The binder covers a largely helical surface of a DUF2007 domain-containing protein from Atribacterota, where hydrophobic side chains lie among acidic ones, and it extends onto the loop that ends the chain. The target sequence shown may be a single domain of that protein.

Target: MDYQTVKLAQNNIEAELIKGFLEAEGINVILKPSTQPYGGIAYFGDTGPIEVQVKENQVLQAKSIIHDMEIKPVE

The binder is a nanobody of 117 residues.

Starting design: QLQLVESGGGLVQAGGSLRLSCTASGSYNLIGWFRQGPGKEREFVAVITVGSGRTYYVDSVKGRFTISRDNAKNTLYLQMNSLKSEDTAVYYCAAFEQRGGGLTPYWGKGTRVTVSS

Predicted complex (target, then binder):
């Protein structure tokens, strides 16, 4: 069962919030700092996007939860 | 402009209870509480999504603290039970708005909670 990236969080605060909501629903989460070669920023530790990864069979559930976090209520 | 006003802090004996309120105006995706104890970094306490009402708590407060929101009053609550001296902190209301590439935090001024032994 492979892990797949479902979100690129911009920083640790966002990554931990997403991880927390996913784990509260029973989803296994790995946070992986981006190490893209020409991105460069990951070499210095505390910058760059963070990959939020989940197991293949939980991708759809995870994306639904993340989508809910990204929707503002109407009125 | 997002505006956040906390209230409800005070002095309470260990084992006691306290309820914090945060009146939040504006648009946001999720809202919650952080706290900063003496000489410590600001730490996450609890958060609730505005749309679905999903909640998440730091482990140290699970079973003791309850976050809730009254949509009609645009008010966030934190019910704190079984308080301990280590809960002593300034508690900040924080709203998170999805802006472009991520969640942007907006902070209140904080309300002080002191738990005496």
């Amino acid at each position: 069962m492979d892990y797949q990236t479902v979100k690129l969080a911009q920083n640790n605060i966002e990554a931990e919030l997403i991880k927390g909501f996913l784990e509260a629903e029973g989803i296994n989460v790995i946070l992986k700092p981006s190490t893209q070669p020409y991105g460069g920023i990951a070499y210095f530790g505390d910058t760059g996007p963070i990959e939020v990864q989940v197991k293949e069979n939980q991708v759809l559930q995870a994306k639904s939860i993340i989508h809910d976090m990204e929707i503002k209520p109407v009125e | 402009q997002l505006q956040l006003v906390e209230s409800g802090g005070g002095l309470v004996q260990a084992g006691g209870s306290l309820r914090l309120s945060c009146t939040a105006s504006g648009s946001y995706n999720l809202i919650g509480w952080f706290r900063q104890g003496p000489g410590k970094e600001r730490e996450f306490v609890a958060v609730i999504t505005v749309g679905s009402g999903r909640t998440y708590y730091v482990d140290s407060v699970k079973g003791r603290f309850t976050i809730s929101r009254d949509n009609a009053k645009n008010t966030l609550y934190l019910q704190m039970n079984s308080l301990k001296s280590e809960d002593t902190a300034v508690y900040y209301c924080a709203a998170f708005e999805q802006r472009g590439g991520g969640l942007t935090p907006y902070w209140g001024k904080g309300t002080r909670v002191t738990v005496s032994s």

Every structure and every effect on binding described here is computed, with nothing measured. Residues are numbered sequentially along each chain, without an antibody numbering scheme. Each mutant is made from the template, meaning the best binder design so far.

## Position 51

What happens when we change Gly51 to Ile, in the binder's second antigen-binding loop, CDR2? The mutant is a better predicted binder and becomes the template. Glycine has no lasting contact with the target, whereas isoleucine rests against Ile71, Lys72 and Pro73 of the target's terminal loop. Binder Ser27 also gains a hydrogen bond to the backbone of target Pro73. A branched hydrocarbon probably gives that loop a surface to settle on.

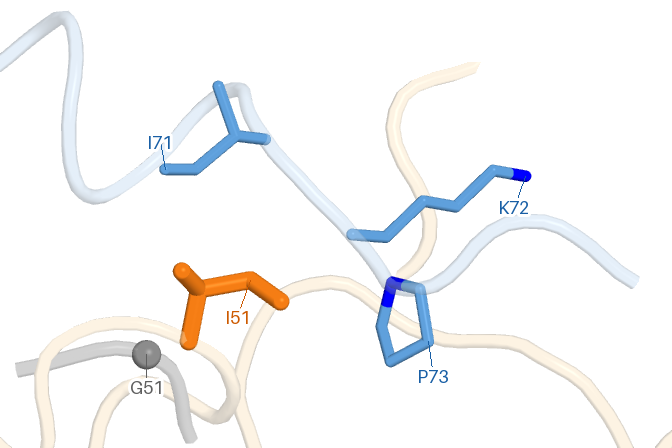
Gly51 to Ile is shown with target Ile71, Lys72 and Pro73, the old residue in gray, the new in orange and the target's in blue. Here and below, any dashes link polar atoms that lie close in one sampled model; a bond that most other predictions lack is treated as absent in the text.

## Positions 30, 49 and 51

How do Leu30 to Ile, Thr49 to Leu and Ile51 to Pro fare together? They give a poorer predicted binder. Ile30 adds target Leu17 and Phe21 to its contacts, and Leu49 adds target Asp68 and Met69. Pro51, however, lets go of the terminal loop, and binder Ser27, Asn29 and Val50 lose contacts there too. Those losses may outweigh the gains on the helices.

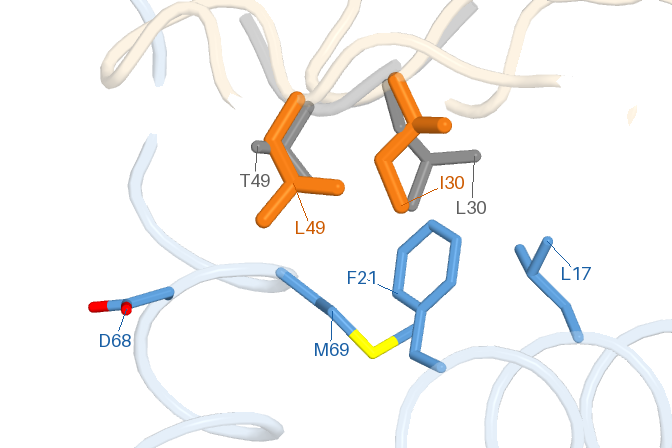
Thr49 to Leu and Leu30 to Ile appear with target Leu17, Phe21, Asp68 and Met69.

## Position 47

What would you expect from Val47 to Lys, just ahead of CDR2? This is a far poorer predicted binder. Valine lies against target Phe21, but the lysine mutant cannot be placed reliably on the target, so its contacts are unknown. A long, charged side chain is presumably costly to bury in this hydrophobic spot.

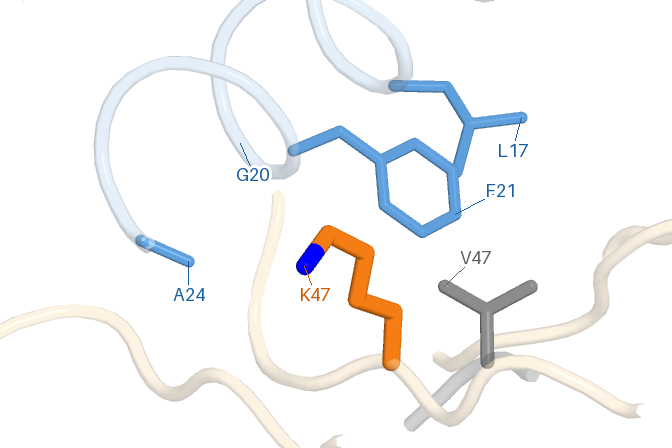
Val47 to Lys is drawn with target Leu17, Gly20, Phe21 and Ala24.

## Position 102

And Gly102 to Met, in CDR3? Predicted binding is about the same, and glycine stays. It only grazes target Gln10 and Glu14, while methionine settles against Gln10. A flexible nonpolar chain on a polar residue seems to bring little.

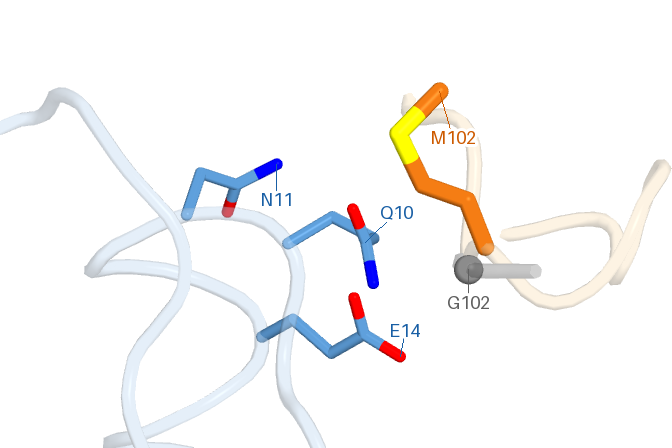
Gly102 to Met is shown beside target Gln10, Asn11 and Glu14.

## Positions 30 and 54

What comes of pairing Leu30 to Val with Arg54 to Phe? The result is a poorer predicted binder. Val30 keeps target Met69 and adds Phe21. Arg54 leans on target Phe21 and Ile65 and forms salt bridges with Glu25 and Asp68; phenylalanine touches the same residues but has no charge to offer the acids. Losing the bridges is a likely cause, though the two substitutions are not separated.

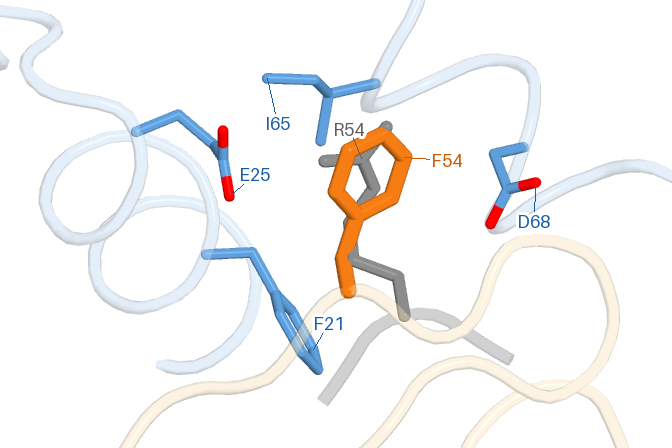
Arg54 to Phe appears among target Phe21, Glu25, Ile65 and Asp68.

## Positions 96 and 102

Suppose we change Phe96 to Trp and Gly102 to Leu: which way does it go? We get a far poorer predicted binder. Phe96 sits on target Ile13 and Leu17, and tryptophan retains only Leu17. Leu102 meets target Gln10, as methionine did without harm, so suspicion falls on the larger ring, although this pair cannot prove it.

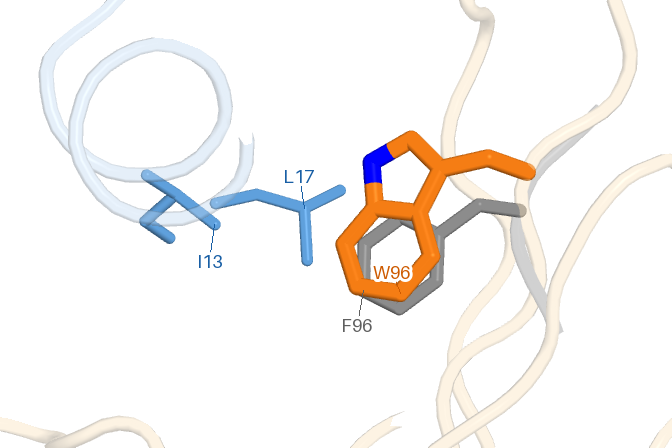
Phe96 to Trp is drawn with target Ile13 and Leu17.

## Positions 98 and 102

What about Gln98 to Tyr with Gly102 to Asn? This pair makes a better predicted binder, and both substitutions enter the template. Gln98 merely brushes target Lys7 and Glu70. Tyrosine lies against target Glu14, Met69 and Glu70 and hydrogen-bonds to Glu14, its ring and hydroxyl suiting a partly nonpolar, partly acidic patch. Asn102 hardly reaches target Gln10, so the contacts point toward tyrosine without isolating its effect.

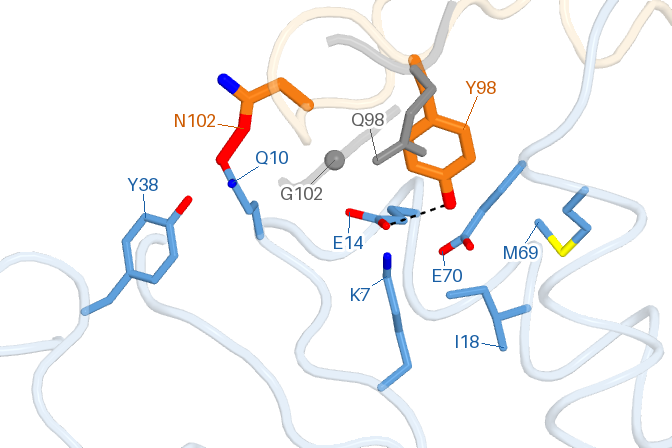
Gln98 to Tyr and Gly102 to Asn are shown with target residues including Lys7, Gln10, Glu14, Met69 and Glu70.

## Positions 54 and 96

Where do Arg54 to Lys and Phe96 to Asn take us? They yield a far poorer predicted binder, with no trustworthy model of the complex. In the template, Arg54 bridges to target Glu25 and Asp68, and Phe96 covers target Ile13 and Leu17. Lysine keeps the charge but changes its geometry, and asparagine gives up the hydrophobic ring. Either could matter.

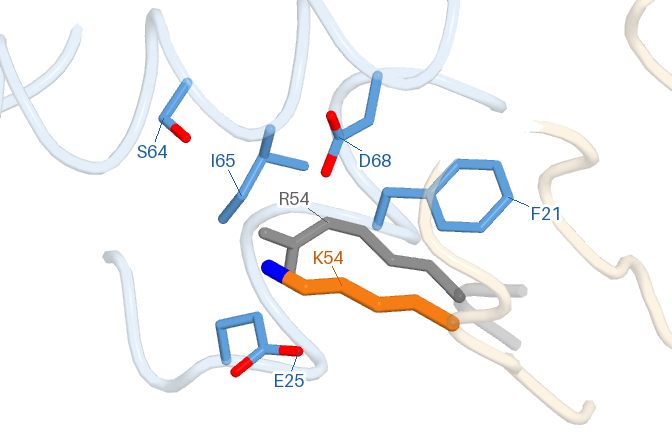
Arg54 to Lys, with the mutant laid onto the template's pose, appears with target Phe21, Glu25, Ser64, Ile65 and Asp68.

## Positions 52 and 97

What is the effect of Ser52 to Gly plus Glu97 to Asp? The mutant is a poorer predicted binder than the template. Gly52 loses serine's contact with target Asp68. Asp97 preserves the salt bridge to target Lys72 but no longer lies along that side chain, and binder Ser27 loses its hydrogen bond to target Pro73. Shortening these residues may loosen the fit even with the charge pairing intact.

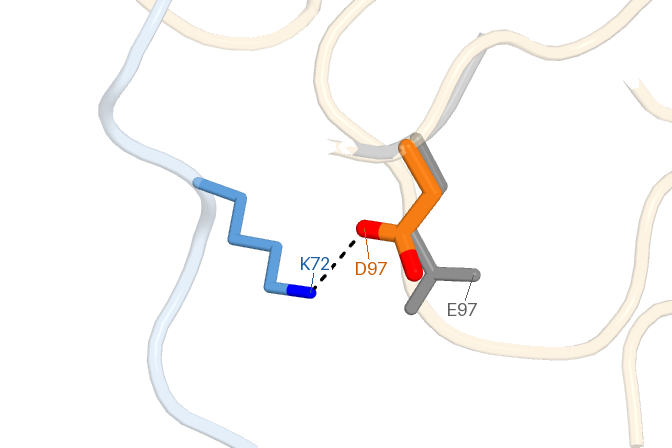
Glu97 to Asp is shown with target Lys72.

## Position 55

How does the design respond to Thr55 to Leu? It is neither a better nor a poorer predicted binder to any clear degree, and threonine remains. Both side chains only skim target Phe21 and Ala24, so the added hydrophobic surface probably finds little to cover.

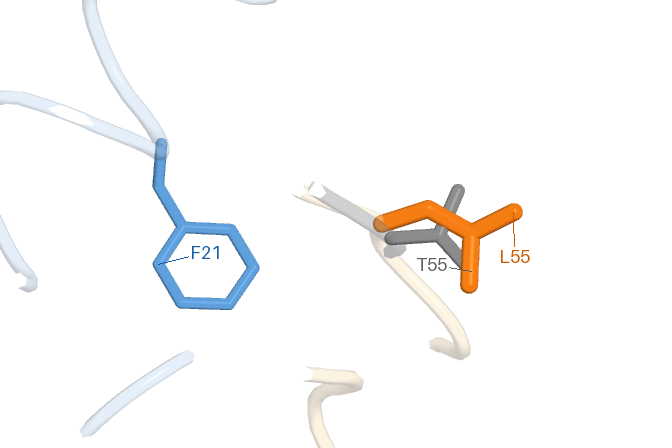
Thr55 to Leu is drawn with target Phe21.

## Positions 51, 97 and 98

What do you predict for Ile51 to Thr, Glu97 to Leu and Tyr98 to His? Together they make a far poorer predicted binder. Thr51 holds target Ile71 but loses Lys72 and Pro73. Leu97 gives up the salt bridge to target Lys72 and finds no other partner. His98 keeps target Glu70 but loses Met69 and the hydrogen bond to Glu14. Each position sheds contacts, so the cost may be shared.

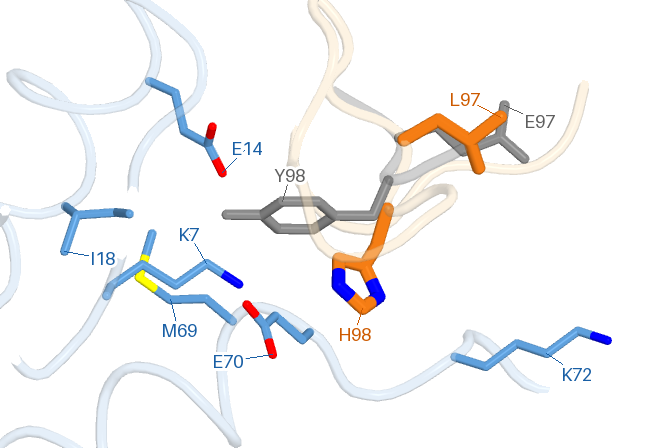
Tyr98 to His and Glu97 to Leu appear with target residues including Glu14, Met69, Glu70 and Lys72.

## Position 49

What does Thr49 to Phe do? It produces a far poorer predicted binder. Threonine touches target Phe21 and Met69, and the ring adds Ile65 and Asp68. Meanwhile binder Arg54 comes off target Phe21 and Ile65, and binder Phe44 moves from target Leu17 to Phe21. The ring appears to win its contacts by crowding its neighbors, a reason to look beyond the substituted residue.

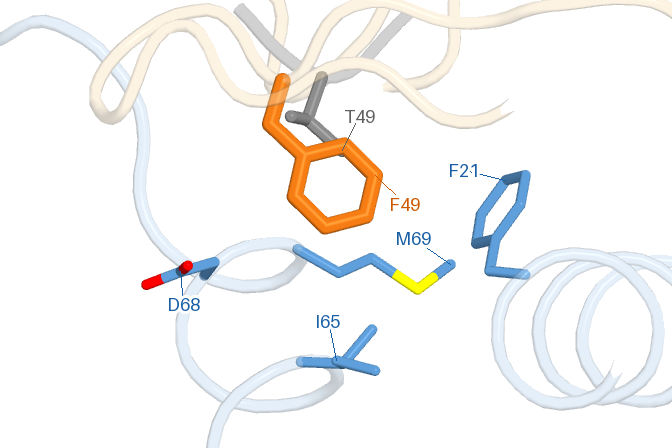
Thr49 to Phe is shown among target Phe21, Ile65, Asp68 and Met69.

## Position 96

How does Phe96 to Trp behave on its own? The mutant is a far poorer predicted binder, so this substitution alone is enough for a large loss. Here tryptophan touches target Ile13 and Leu17 just as phenylalanine does, and those contacts do not explain the result. Binder Ser27 and Leu30 change partners, hinting that the extra bulk disturbs the wider fit.

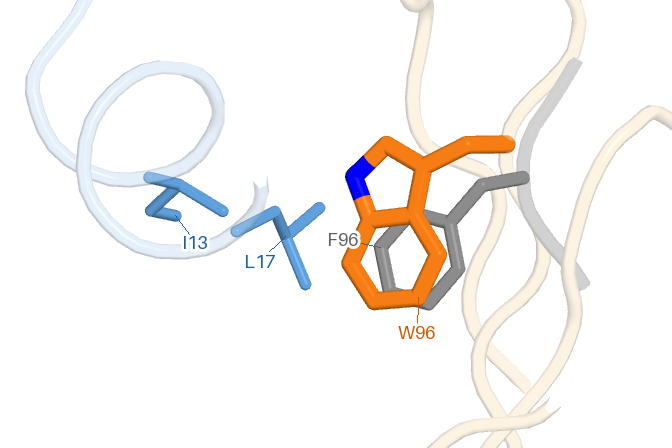
Phe96 to Trp appears beside target Ile13 and Leu17.

## Positions 49, 52 and 56

What if we combine Thr49 to Ile, Ser52 to Lys and Tyr56 to Phe? A better predicted binder results, and all three pass into the template. Ile49 adds target Asp68 to Phe21 and Met69. Lys52 touches target Asp68 as serine did, bringing positive charge near the acid, though no salt bridge is seen. Phe56, lacking the hydroxyl, keeps target Gly20 and Phe21 and adds Leu17. Fuller hydrophobic coverage may help, but no single substitution can claim the gain.

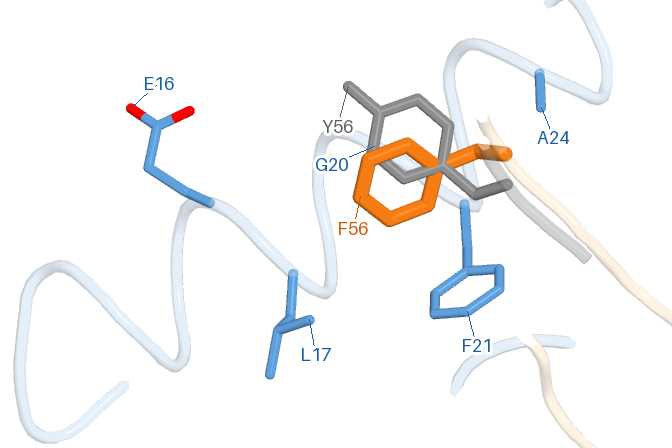
Tyr56 to Phe is drawn with target Glu16, Leu17, Gly20, Phe21 and Ala24.

## Positions 48, 56 and 96

How about Ile48 to Val, Phe56 to Val and Phe96 to Asn? This mutant is a far poorer predicted binder, and it shifts on the target. Position 48 has almost no contact to lose. Val56 keeps target Phe21 but trades Leu17 and Gly20 for Ala24, while Asn96 leaves target Ile13 and Leu17 to hydrogen-bond with Glu14. That bond seems a poor exchange for the aromatic rings around target Leu17.

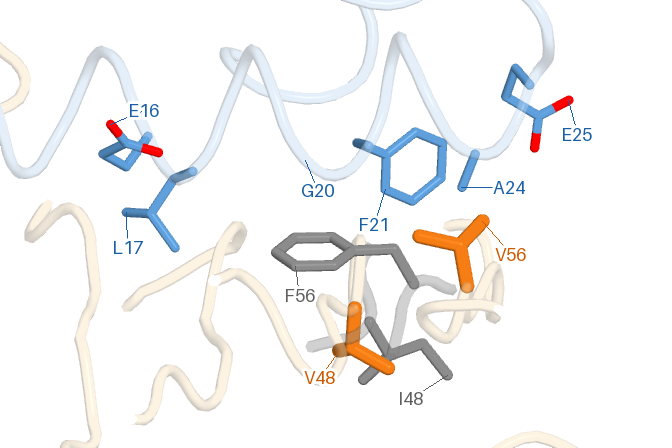
Phe56 to Val and Ile48 to Val are shown with target residues including Leu17, Gly20, Phe21 and Ala24.

## Position 49 again

What follows from Ile49 to Asn? Predicted binding is essentially unchanged, and the template keeps isoleucine. Asparagine stays on target Phe21, loses Met69, and replaces packing against Asp68 with a hydrogen bond to its backbone. The polar bond plausibly offsets the lost packing, which suggests that this position need not be hydrophobic.

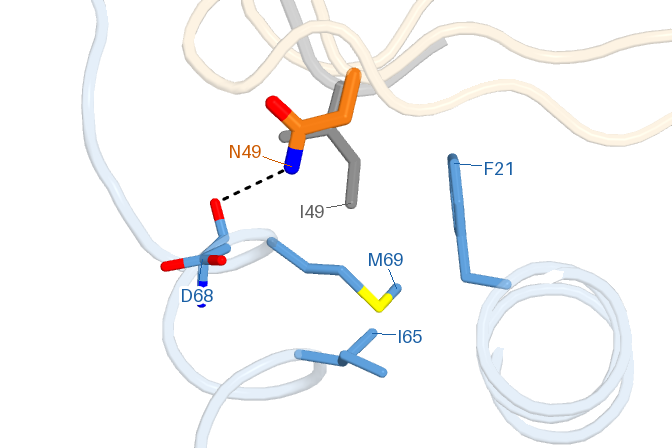
Ile49 to Asn appears with target Phe21, Ile65, Asp68 and Met69.

## Positions 51, 56 and 98

Where do Ile51 to Gly, Phe56 to Tyr and Tyr98 to Ser leave the design? It becomes a far poorer predicted binder. Gly51 releases target Ile71, and Tyr56 swaps target Leu17 for Ala24. Ser98 touches only target Glu70, without tyrosine's hydrogen bond to Glu14 or its contact with Met69. Binder Gly101 and Asn102 find new hydrogen bonds, but these apparently cannot make up for the losses.

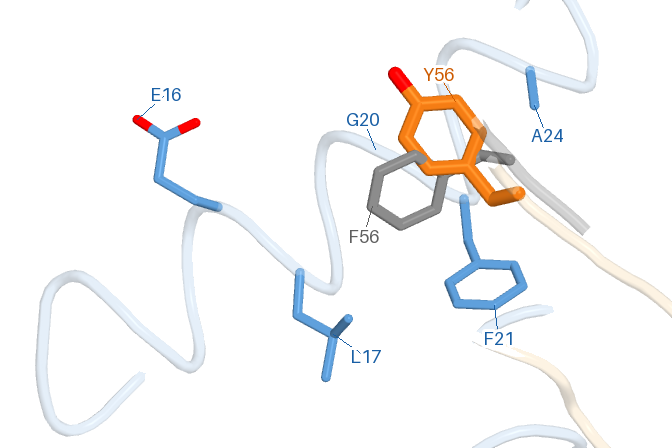
Phe56 to Tyr is drawn with target Glu16, Leu17, Gly20, Phe21 and Ala24.

## What the target wants

Which design comes out best? It is the template carrying Thr49 to Ile, Gly51 to Ile, Ser52 to Lys, Tyr56 to Phe, Gln98 to Tyr and Gly102 to Asn. It is a far better predicted binder than the starting design, and its interface is modelled with confidence.

Final design: QLQLVESGGGLVQAGGSLRLSCTASGSYNLIGWFRQGPGKEREFVAVIIVIKGRTFYVDSVKGRFTISRDNAKNTLYLQMNSLKSEDTAVYYCAAFEYRGGNLTPYWGKGTRVTVSS

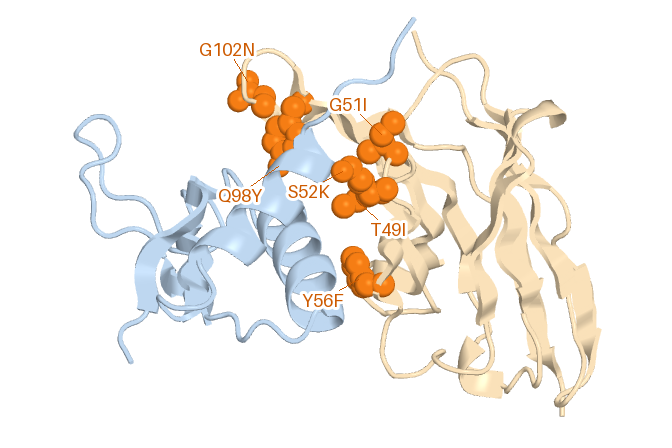
The whole final complex has the target in pale blue and the binder in pale orange, with side chains that differ from the start as orange spheres.

So what should a binder offer this surface? The predictions favor a hydrophobic center over target Ile13, Leu17, Phe21 and Met69, supplied by binder Leu30, Phe44, Val47, Phe56 and Phe96. The clearest evidence is for phenylalanine over tryptophan at 96 and valine over lysine at 47. Position 49 does about equally well with isoleucine or asparagine, both modest in size.

Around that center, they favor binder Ile51 against the target's terminal loop, whose backbone hydrogen-bonds with binder Ser27 and Asn29. The combined mutants also point to side chains that pack while pairing with acids: binder Arg54 with target Glu25 and Asp68, and binder Tyr98 with target Glu14. Adding hydrophobic bulk at binder position 55 or 102 alone makes little difference.

The predictions weigh against charge in the hydrophobic center and oversized rings at 49 or 96. They also disfavor combinations that put a small polar residue at 96, shrink 51 and 98, or strip the charge from 54 or 97. An added contact seems most useful when the surrounding ones survive it.